# Reshaping a minibinder against an IS630 transposase

A tryptophan near the end of the chain is the most distinctive residue of this site, on an IS630 family transposase from Bacteroidota.

Target sequence: MLQTPLCFETVNLYFQDESRFGLFTRNGKALTALGVKPICAFHQVFKSLYLFGAFSPVNGDSFLLEMPFCNADSFQLYLDEFSKQNPNEFKIIVLDNGAFHKAKALKIPDNIAFIFLPPYSPELNPAENMWARFKRSFTNKLFKTLDEVSDFIGEFTKKLTPQSIQTTCAFEYAVSGINWTK

Starting minibinder, 66 residues: QKILSLSEFFKKKLKEYWKEFSDIVEEIKKEAKRNGDPPHKYVIIAALLLIRKIFEEYLEELRKSQ

Co-folded model of the target and the binder:
């Protein structure tokens, strides 16, 4: 067997997270405040899809994938597909300490490595700022099906530029202007 | 000679340094709040410095393995 310890052409840093999107995604208390009582309205609240996303504060690259579930199997599929994007890029992905991110059965691709955030540190993941942007675009929108939610996510995603991702994740500060040798 | 690949080396070192990284981030969170800065700013910087440190260690391992 011939194995070459090839250096990857580039290295990149990503912050990764998952977010849930539903037809009328709100706190269940808000739904009862609308005066809608039937079980039918309640079932719509529990229908959702999950968006897996990684965002680079370094150059604004991203990878987003919609999944029906948020679990270790879904995360494995996400990683396998992410590894195919720019396969010569070594991807260092910063994650929270979620149980399925640490699942023993995960087969981490050769071009991916993890940095885990300290426990209980959601404010340290700038991907939360990306989710806030997505959720703001959903304000006052009503969807009848998850296909409509998926279509809307796709339209919003097409409007994202590397620069806007960089700005959102890095807050227009030091990262793009930092001297790496200092 | 049995030199780990770059990815295997990074995976090993990132696991090895996780506790130190976590401790540094916790101290920096206090400083970020004092300065009014977003705390993830310092996490990004710390992660990039750690990546550079590991890459420099890898290059040294390659040089020593003649």
């Amino acid at each position: 067997m011939l194995q070459t310890p090839l250096c990857f052409e580039t290295v990149n840093l990503y912050f990764q997270d998952e977010s849930r999107f539903g037809l009328f995604t709100r706190n269940g208390k808000a739904l009862t405040a609308l005066g809608v009582k039937p079980i039918c309205a309640f079932h719509q609240v529990f229908k959702s899809l999950y968006l897996f996303g990684a965002f680079s504060p370094v150059n604004g690259d991203s990878f987003l994938l919609e999944m029906p579930f948020c679990n270790a199997d879904s995360f494995q599929l996400y990683l396998d597909e992410f590894s195919k994007q720019n396969p010569n890029e070594f991807k260092i992905i910063v994650l929270d300490n979620g149980a399925f991110h640490k699942a023993k059965a995960l087969k981490i691709p050769d071009n991916i490595a993890f940095i885990f955030l300290p426990p209980y540190s959601p404010e340290l993941n700038p991907a939360e700022n990306m989710w806030a942007r997505f959720k703001r675009s959903f304000t006052n929108k009503l969807f009848k099906t998850l296909d409509e939610v998926s279509d809307f996510i796709g339209e919003f995603t097409k409007k994202l530029t590397p620069q806007s991702i960089q700005t959102t994740c890095a807050f227009e500060y030091a990262v793009s202007g930092i001297n790496w040798t200092k | 000679q049995k030199i780990l690949s770059l990815s295997e080396f990074f995976k090993k070192k990132l696991k090895e340094y996780w506790k130190e990284f976590s401790d540094i981030v916790e101290e920096i969170k206090k400083e970020a709040k004092r300065n009014g800065d977003p705390p993830h700013k310092y996490v990004i910087i710390a992660a990039l410095l750690l990546i550079r440190k590991i890459f420099e260690e890898y290059l040294e391992e390659l040089r020593k393995s003649q």

Every structure and binding outcome here is computed, and none is measured. Each candidate alters the binder and is compared with the baseline, the best design so far.

## Val25Ala/Leu59Arg

Problem: Is the Val25Ala/Leu59Arg variant a poorer binder than the starting design?

Solution: No, it is predicted to be far better, and becomes the baseline. The start has no reliable placement. Now Ala25, in the binder's first helix, rests against target Pro118, while Arg59, in the second, grazes target Leu6, Thr181 and Lys182. The smaller alanine may allow a closer approach, but either substitution could be responsible.

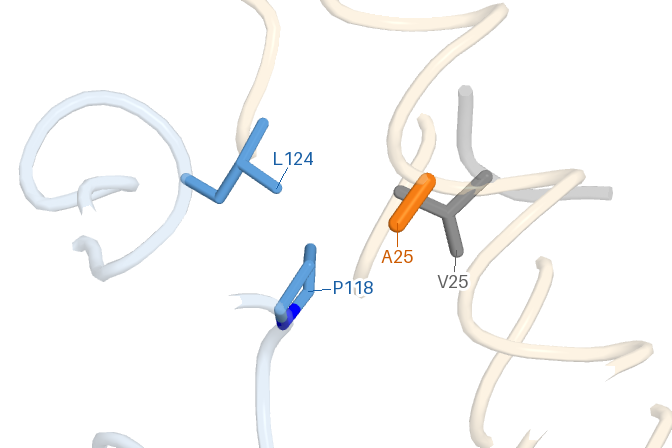
Val25Ala near target Pro118 and Leu124, with the old side chain gray, the new one orange and target residues blue. Dashes in these pictures mark polar contacts in a single prediction; only those that persist from model to model count as bonds in the text.

## Gln1Tyr/Leu50Tyr

Problem: Does Gln1Tyr/Leu50Tyr improve complementarity with the target?

Solution: No, predicted binding worsens sharply. Gln1 has no lasting contact and Leu50 only brushes target Ile115, yet the candidate cannot be placed confidently. Tyrosine may be too bulky at 50.

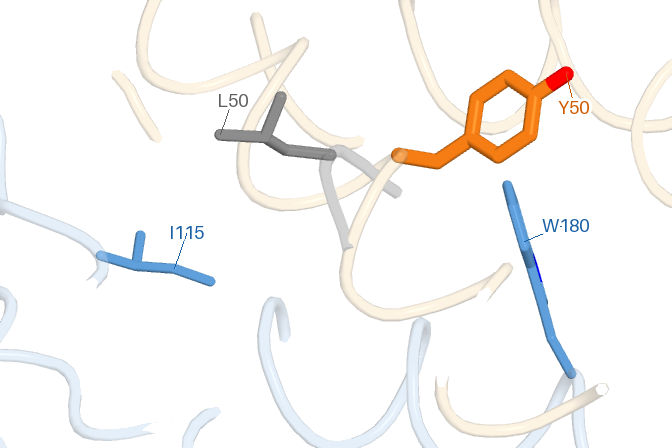
Leu50Tyr near target Ile115 and Trp180.

## Gln1Leu/Leu49Phe

Problem: Evaluate Gln1Leu/Leu49Phe: better, worse or equivalent?

Solution: Worse, by prediction. Position 1 stays unengaged, and Phe49 loses leucine's light touch on target Ile178. Binder Lys29 gains a salt bridge to target Glu123, but packing on target Pro118 and Leu124 diminishes, suggesting a small shift in fit.

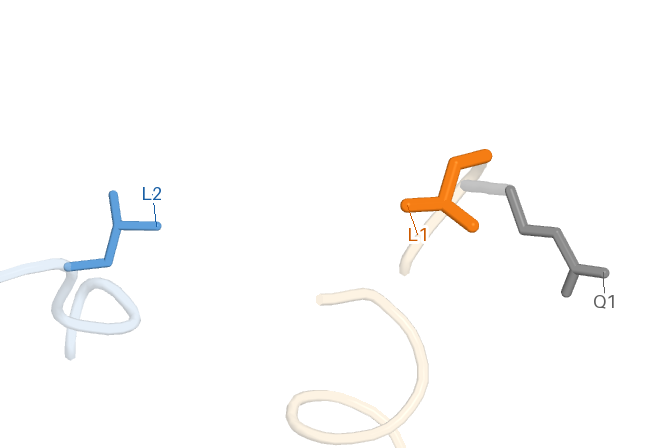
Gln1Leu near target Leu2.

## Lys11Arg/Leu14Val

Problem: If we make Lys11Arg/Leu14Val, do we lose affinity?

Solution: No, we gain predicted affinity, and both substitutions carry forward. Arg11 only skims target Ile108 and Ile112, giving up lysine's hydrogen bond to the Ile108 backbone. Val14 keeps leucine's contact with target Ile115. Binder Trp18 and Phe55 newly reach target Pro118 and Phe90, respectively, so the first helix may sit better over the shorter valine.

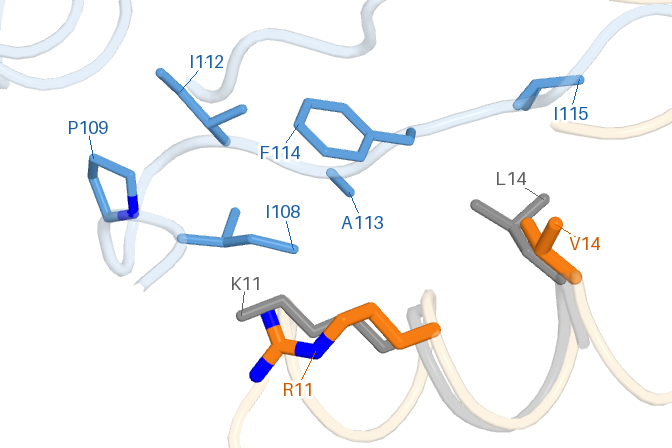
Lys11Arg/Leu14Val beside target Ile108, Ile112 and Ile115.

## Leu50Ser/Arg52Met

Problem: Suppose we introduce Leu50Ser/Arg52Met. What happens to binding?

Solution: Predicted binding drops steeply, and no dependable pose remains. In the baseline, Leu50 packs against target Ile115, while Arg52 has no stable partner. Small, polar serine plausibly leaves that hydrophobic spot uncovered, though Met52 may contribute.

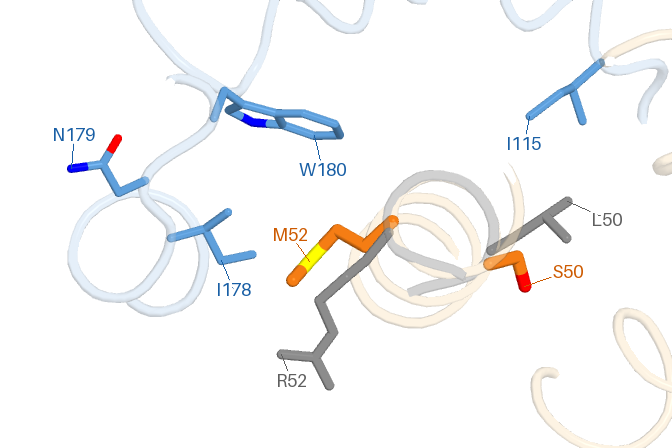
Leu50Ser/Arg52Met near target Ile115, Ile178 and Trp180.

## Ala47Ile/Leu48Met

Problem: Does Ala47Ile/Leu48Met impair binding?

Solution: No, modelled binding is essentially intact, and the baseline stays. Ile47 extends alanine's contact with target Leu13 to Phe15 and Val94. Met48 adds target Val175 to leucine's partners Leu13, Ile178 and Trp180. Packing on target Phe90 recedes, however, perhaps offsetting these gains.

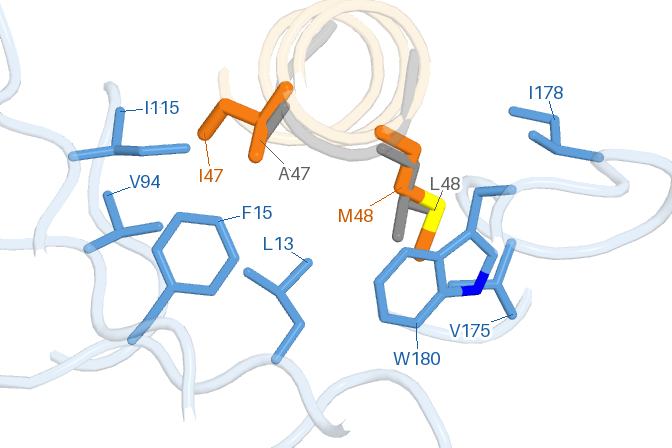
Ala47Ile/Leu48Met among target Leu13, Phe15, Val94 and Trp180.

## Ile3Tyr/Tyr58Val

Problem: Is the Ile3Tyr/Tyr58Val variant a poorer binder than the baseline?

Solution: Yes, it is predicted to be far poorer, with no trustworthy placement. Neither original residue, Ile3 in the opening loop or Tyr58 in the second helix, holds the target steadily, so contacts do not explain this.

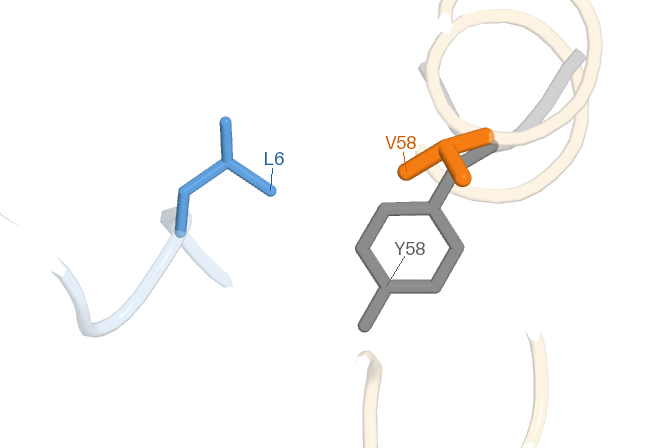
Tyr58Val near target Leu6, with the variant laid onto the earlier design's pose.

## Leu6Phe/Trp18Gln

Problem: Does Leu6Phe/Trp18Gln improve complementarity?

Solution: Yes, predicted binding improves, and this becomes the baseline. Like leucine, Phe6 meets target Phe8 and Phe90, now ring against ring. Gln18 gives up tryptophan's contact with target Pro118 but stays against Phe116 and hydrogen bonds to its backbone. Aromatic packing and an amide suited to a strand's backbone could both help.

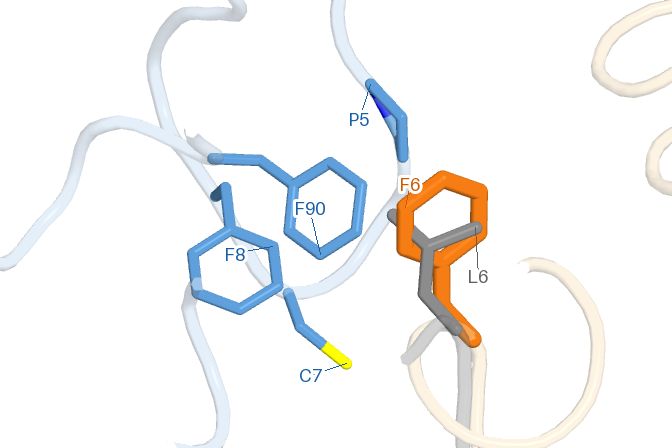
Leu6Phe beside target Phe8 and Phe90.

## Phe6Asn/Val14Thr

Problem: Evaluate Phe6Asn/Val14Thr: better, worse or equivalent?

Solution: Far worse in the prediction, with a different pose. Asn6 abandons target Phe8 and Phe90, and position 14 moves from target Ile115 to Trp180. Making both hydrophobic contacts polar probably unseats the first helix.

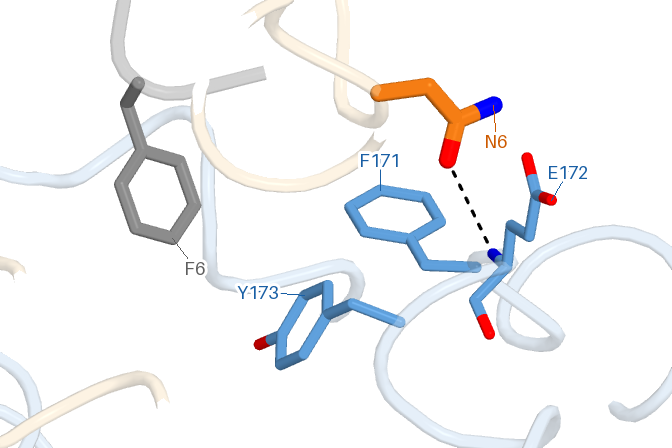
Phe6Asn near target Phe171, Glu172 and Tyr173, with the old binder laid onto the new pose.

## Phe55Ile/Arg59Glu

Problem: If we make Phe55Ile/Arg59Glu, do we lose affinity?

Solution: No, predicted affinity is about the same, so the baseline stands. Phe55's packing on target Val11 and Thr181 dwindles to a light touch on Val11. Arg59 lies against target Lys182, whereas Glu59 merely grazes it and Pro5. This edge seems tolerant, even of charge reversal.

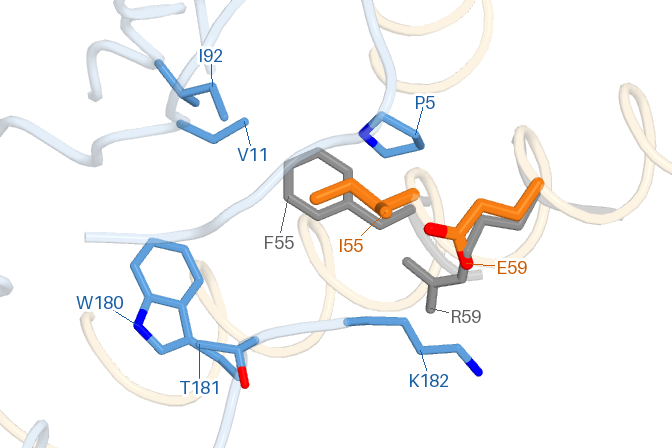
Phe55Ile/Arg59Glu near target Val11, Thr181 and Lys182.

## Leu49Ala/Ile51Val

Problem: Suppose we introduce Leu49Ala/Ile51Val. What happens to binding?

Solution: Modelled binding roughly stays put, as does the baseline. Ala49 loses only a marginal contact with target Ile178. Val51 keeps isoleucine's partners, target Ile92 and Trp180, so a smaller branched side chain appears sufficient.

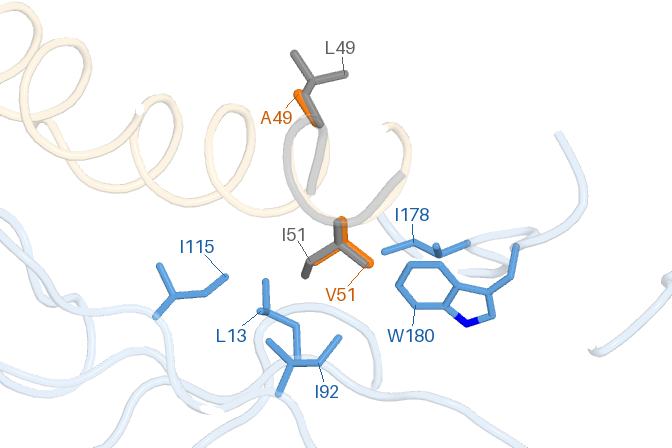
Leu49Ala/Ile51Val near target Ile92, Ile178 and Trp180.

## Arg11Leu/Glu26Asp

Problem: Does Arg11Leu/Glu26Asp impair binding?

Solution: Yes, predicted binding is impaired. In the current baseline, Arg11 hydrogen bonds to the backbone of target Pro109 and Ile112. Leucine's side chain cannot do this, and it loses steady contact. Asp26 still meets target Pro118, making position 11 the likelier cause.

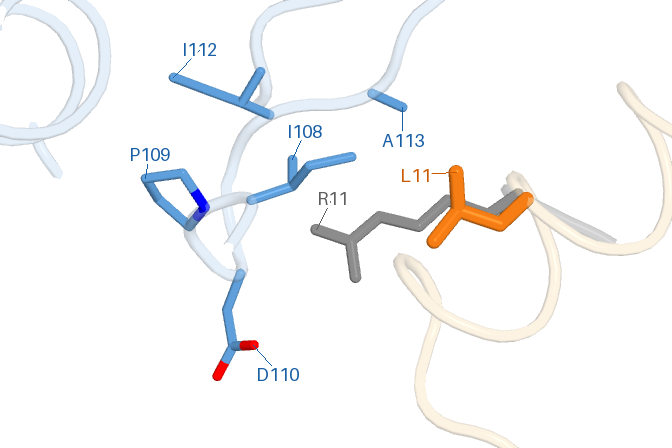
Arg11Leu beside target Pro109 and Ile112.

## Leu48Arg/Ile51Tyr

Problem: Is the Leu48Arg/Ile51Tyr variant a poorer binder than the baseline?

Solution: Yes, it is predicted to be poorer. Arg48 keeps target Trp180 and reaches Leu2, but leaves Leu13, Val175 and Ile178. Tyr51 keeps target Ile92 and trades Trp180 for Leu2, Val11, Phe90 and a hydrogen bond to the Gln3 backbone. These additions apparently cannot repay the loss of leucine from a hydrophobic pocket ill suited to charge.

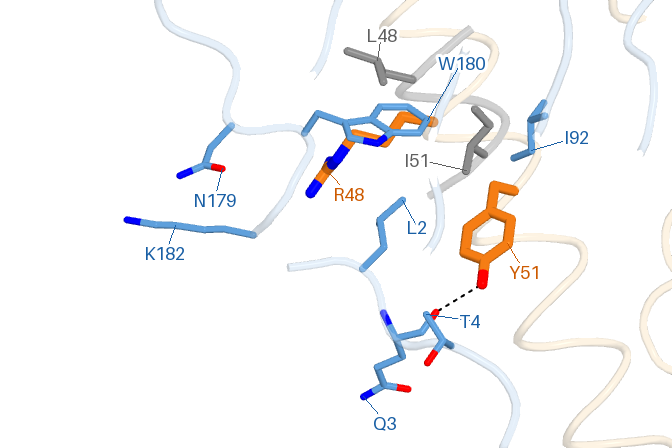
Leu48Arg/Ile51Tyr near target Leu2, Gln3, Ile92 and Trp180.

## Arg11Lys/Lys41Arg

Problem: Does Arg11Lys/Lys41Arg improve complementarity?

Solution: No, computed binding is about unchanged, and we keep the baseline. Lys11 preserves the hydrogen bonds to target Pro109 and Ile112 and adds packing on Ala113, so either long donor seems to serve. Position 41 exchanges packing on target Phe171 for a faint contact with Ala174.

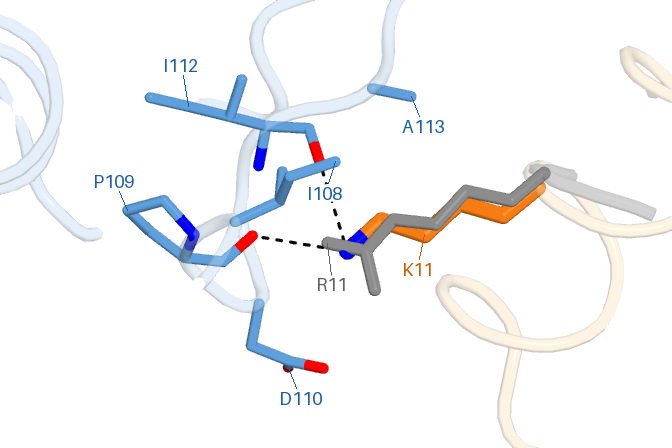
Arg11Lys beside target Pro109, Ile112 and Ala113.

## Phe6Val/Phe21Met

Problem: Evaluate Phe6Val/Phe21Met: better, worse or equivalent?

Solution: A far worse binder is predicted. Val6 retains target Phe8 but loses Phe90, and Met21 only brushes target Ile115, where phenylalanine packs. Binder Gln18 also loses its packing on target Phe116. Both replacements are hydrophobic, suggesting that size and shape matter too.

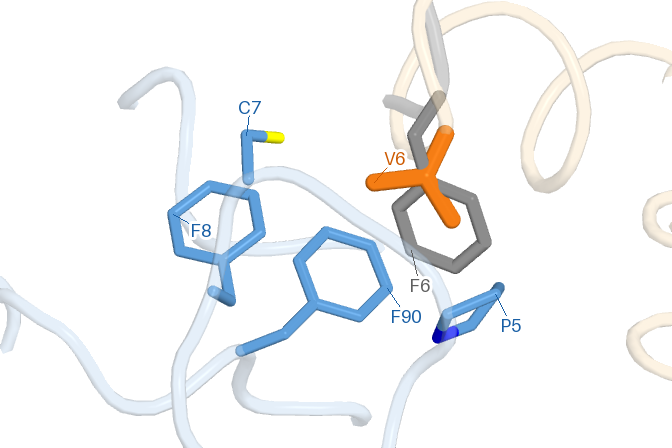
Phe6Val beside target Phe8 and Phe90.

## Phe10Tyr/Phe55Leu

Problem: If we make Phe10Tyr/Phe55Leu, do we lose affinity?

Solution: Yes, predicted affinity falls, and the pose changes. Position 10 leaves target Phe90, Ile92 and Ala113 for Glu172, Tyr173 and a hydrogen bond to Ser176. Position 55 leaves target Val11 and Thr181 for Leu117, Pro118 and Tyr173. Since the candidate with Ile55 holds up, the likelier cause is tyrosine's hydroxyl, a poor fit for Phe10's nonpolar site.

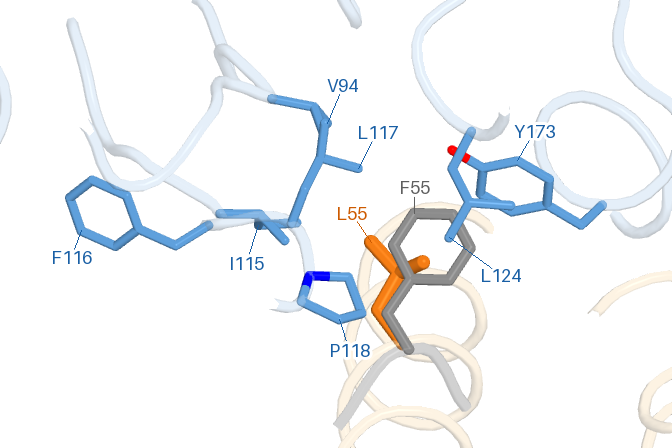
Phe55Leu near target Leu117, Pro118 and Tyr173, with the old binder laid onto the new pose.

## What this target wants

The best design carries Leu6Phe/Lys11Arg/Leu14Val/Trp18Gln/Val25Ala/Leu59Arg. It has a confidently modelled interface and is predicted to bind far better than the start.

Final sequence: QKILSFSEFFRKKVKEYQKEFSDIAEEIKKEAKRNGDPPHKYVIIAALLLIRKIFEEYREELRKSQ

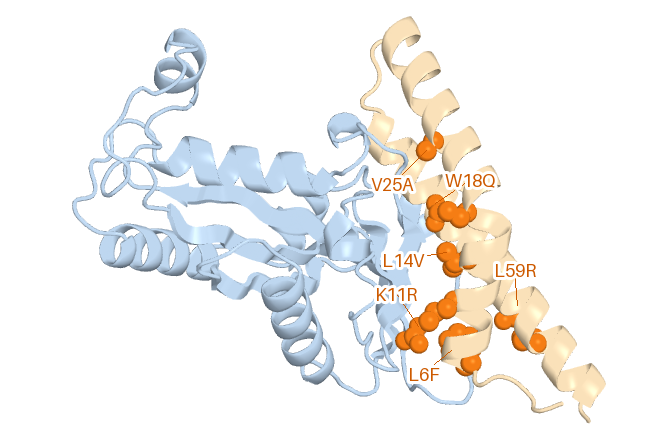
The final complex, with the target pale blue, the binder pale orange and side chains that differ from the start as orange spheres.

Substitutions come in pairs, so single-position lessons are inferences. On the binder's first helix, the predictions favor phenylalanines at 6 and 10 around target Phe90, Val14 and Phe21 over target Ile115, and a small Ala25 against target Pro118. They also favor hydrogen-bond donors facing the target backbone: arginine or lysine at 11, and glutamine at 18.

On the second helix, Ile44 and Leu48 cover a hydrophobic surface including target Leu13, Phe15, Val175 and Trp180. The predictions favor leucine or methionine at 48, leucine at 50, and isoleucine or valine at 51, with some freedom at 41, 47, 55 and 59.

They disfavor polar or charged groups at the hydrophobic contacts, trimming Phe6 and Phe21 together, and removing the donor at 11. Even positions without steady target contacts, such as 3 and 58, call for caution.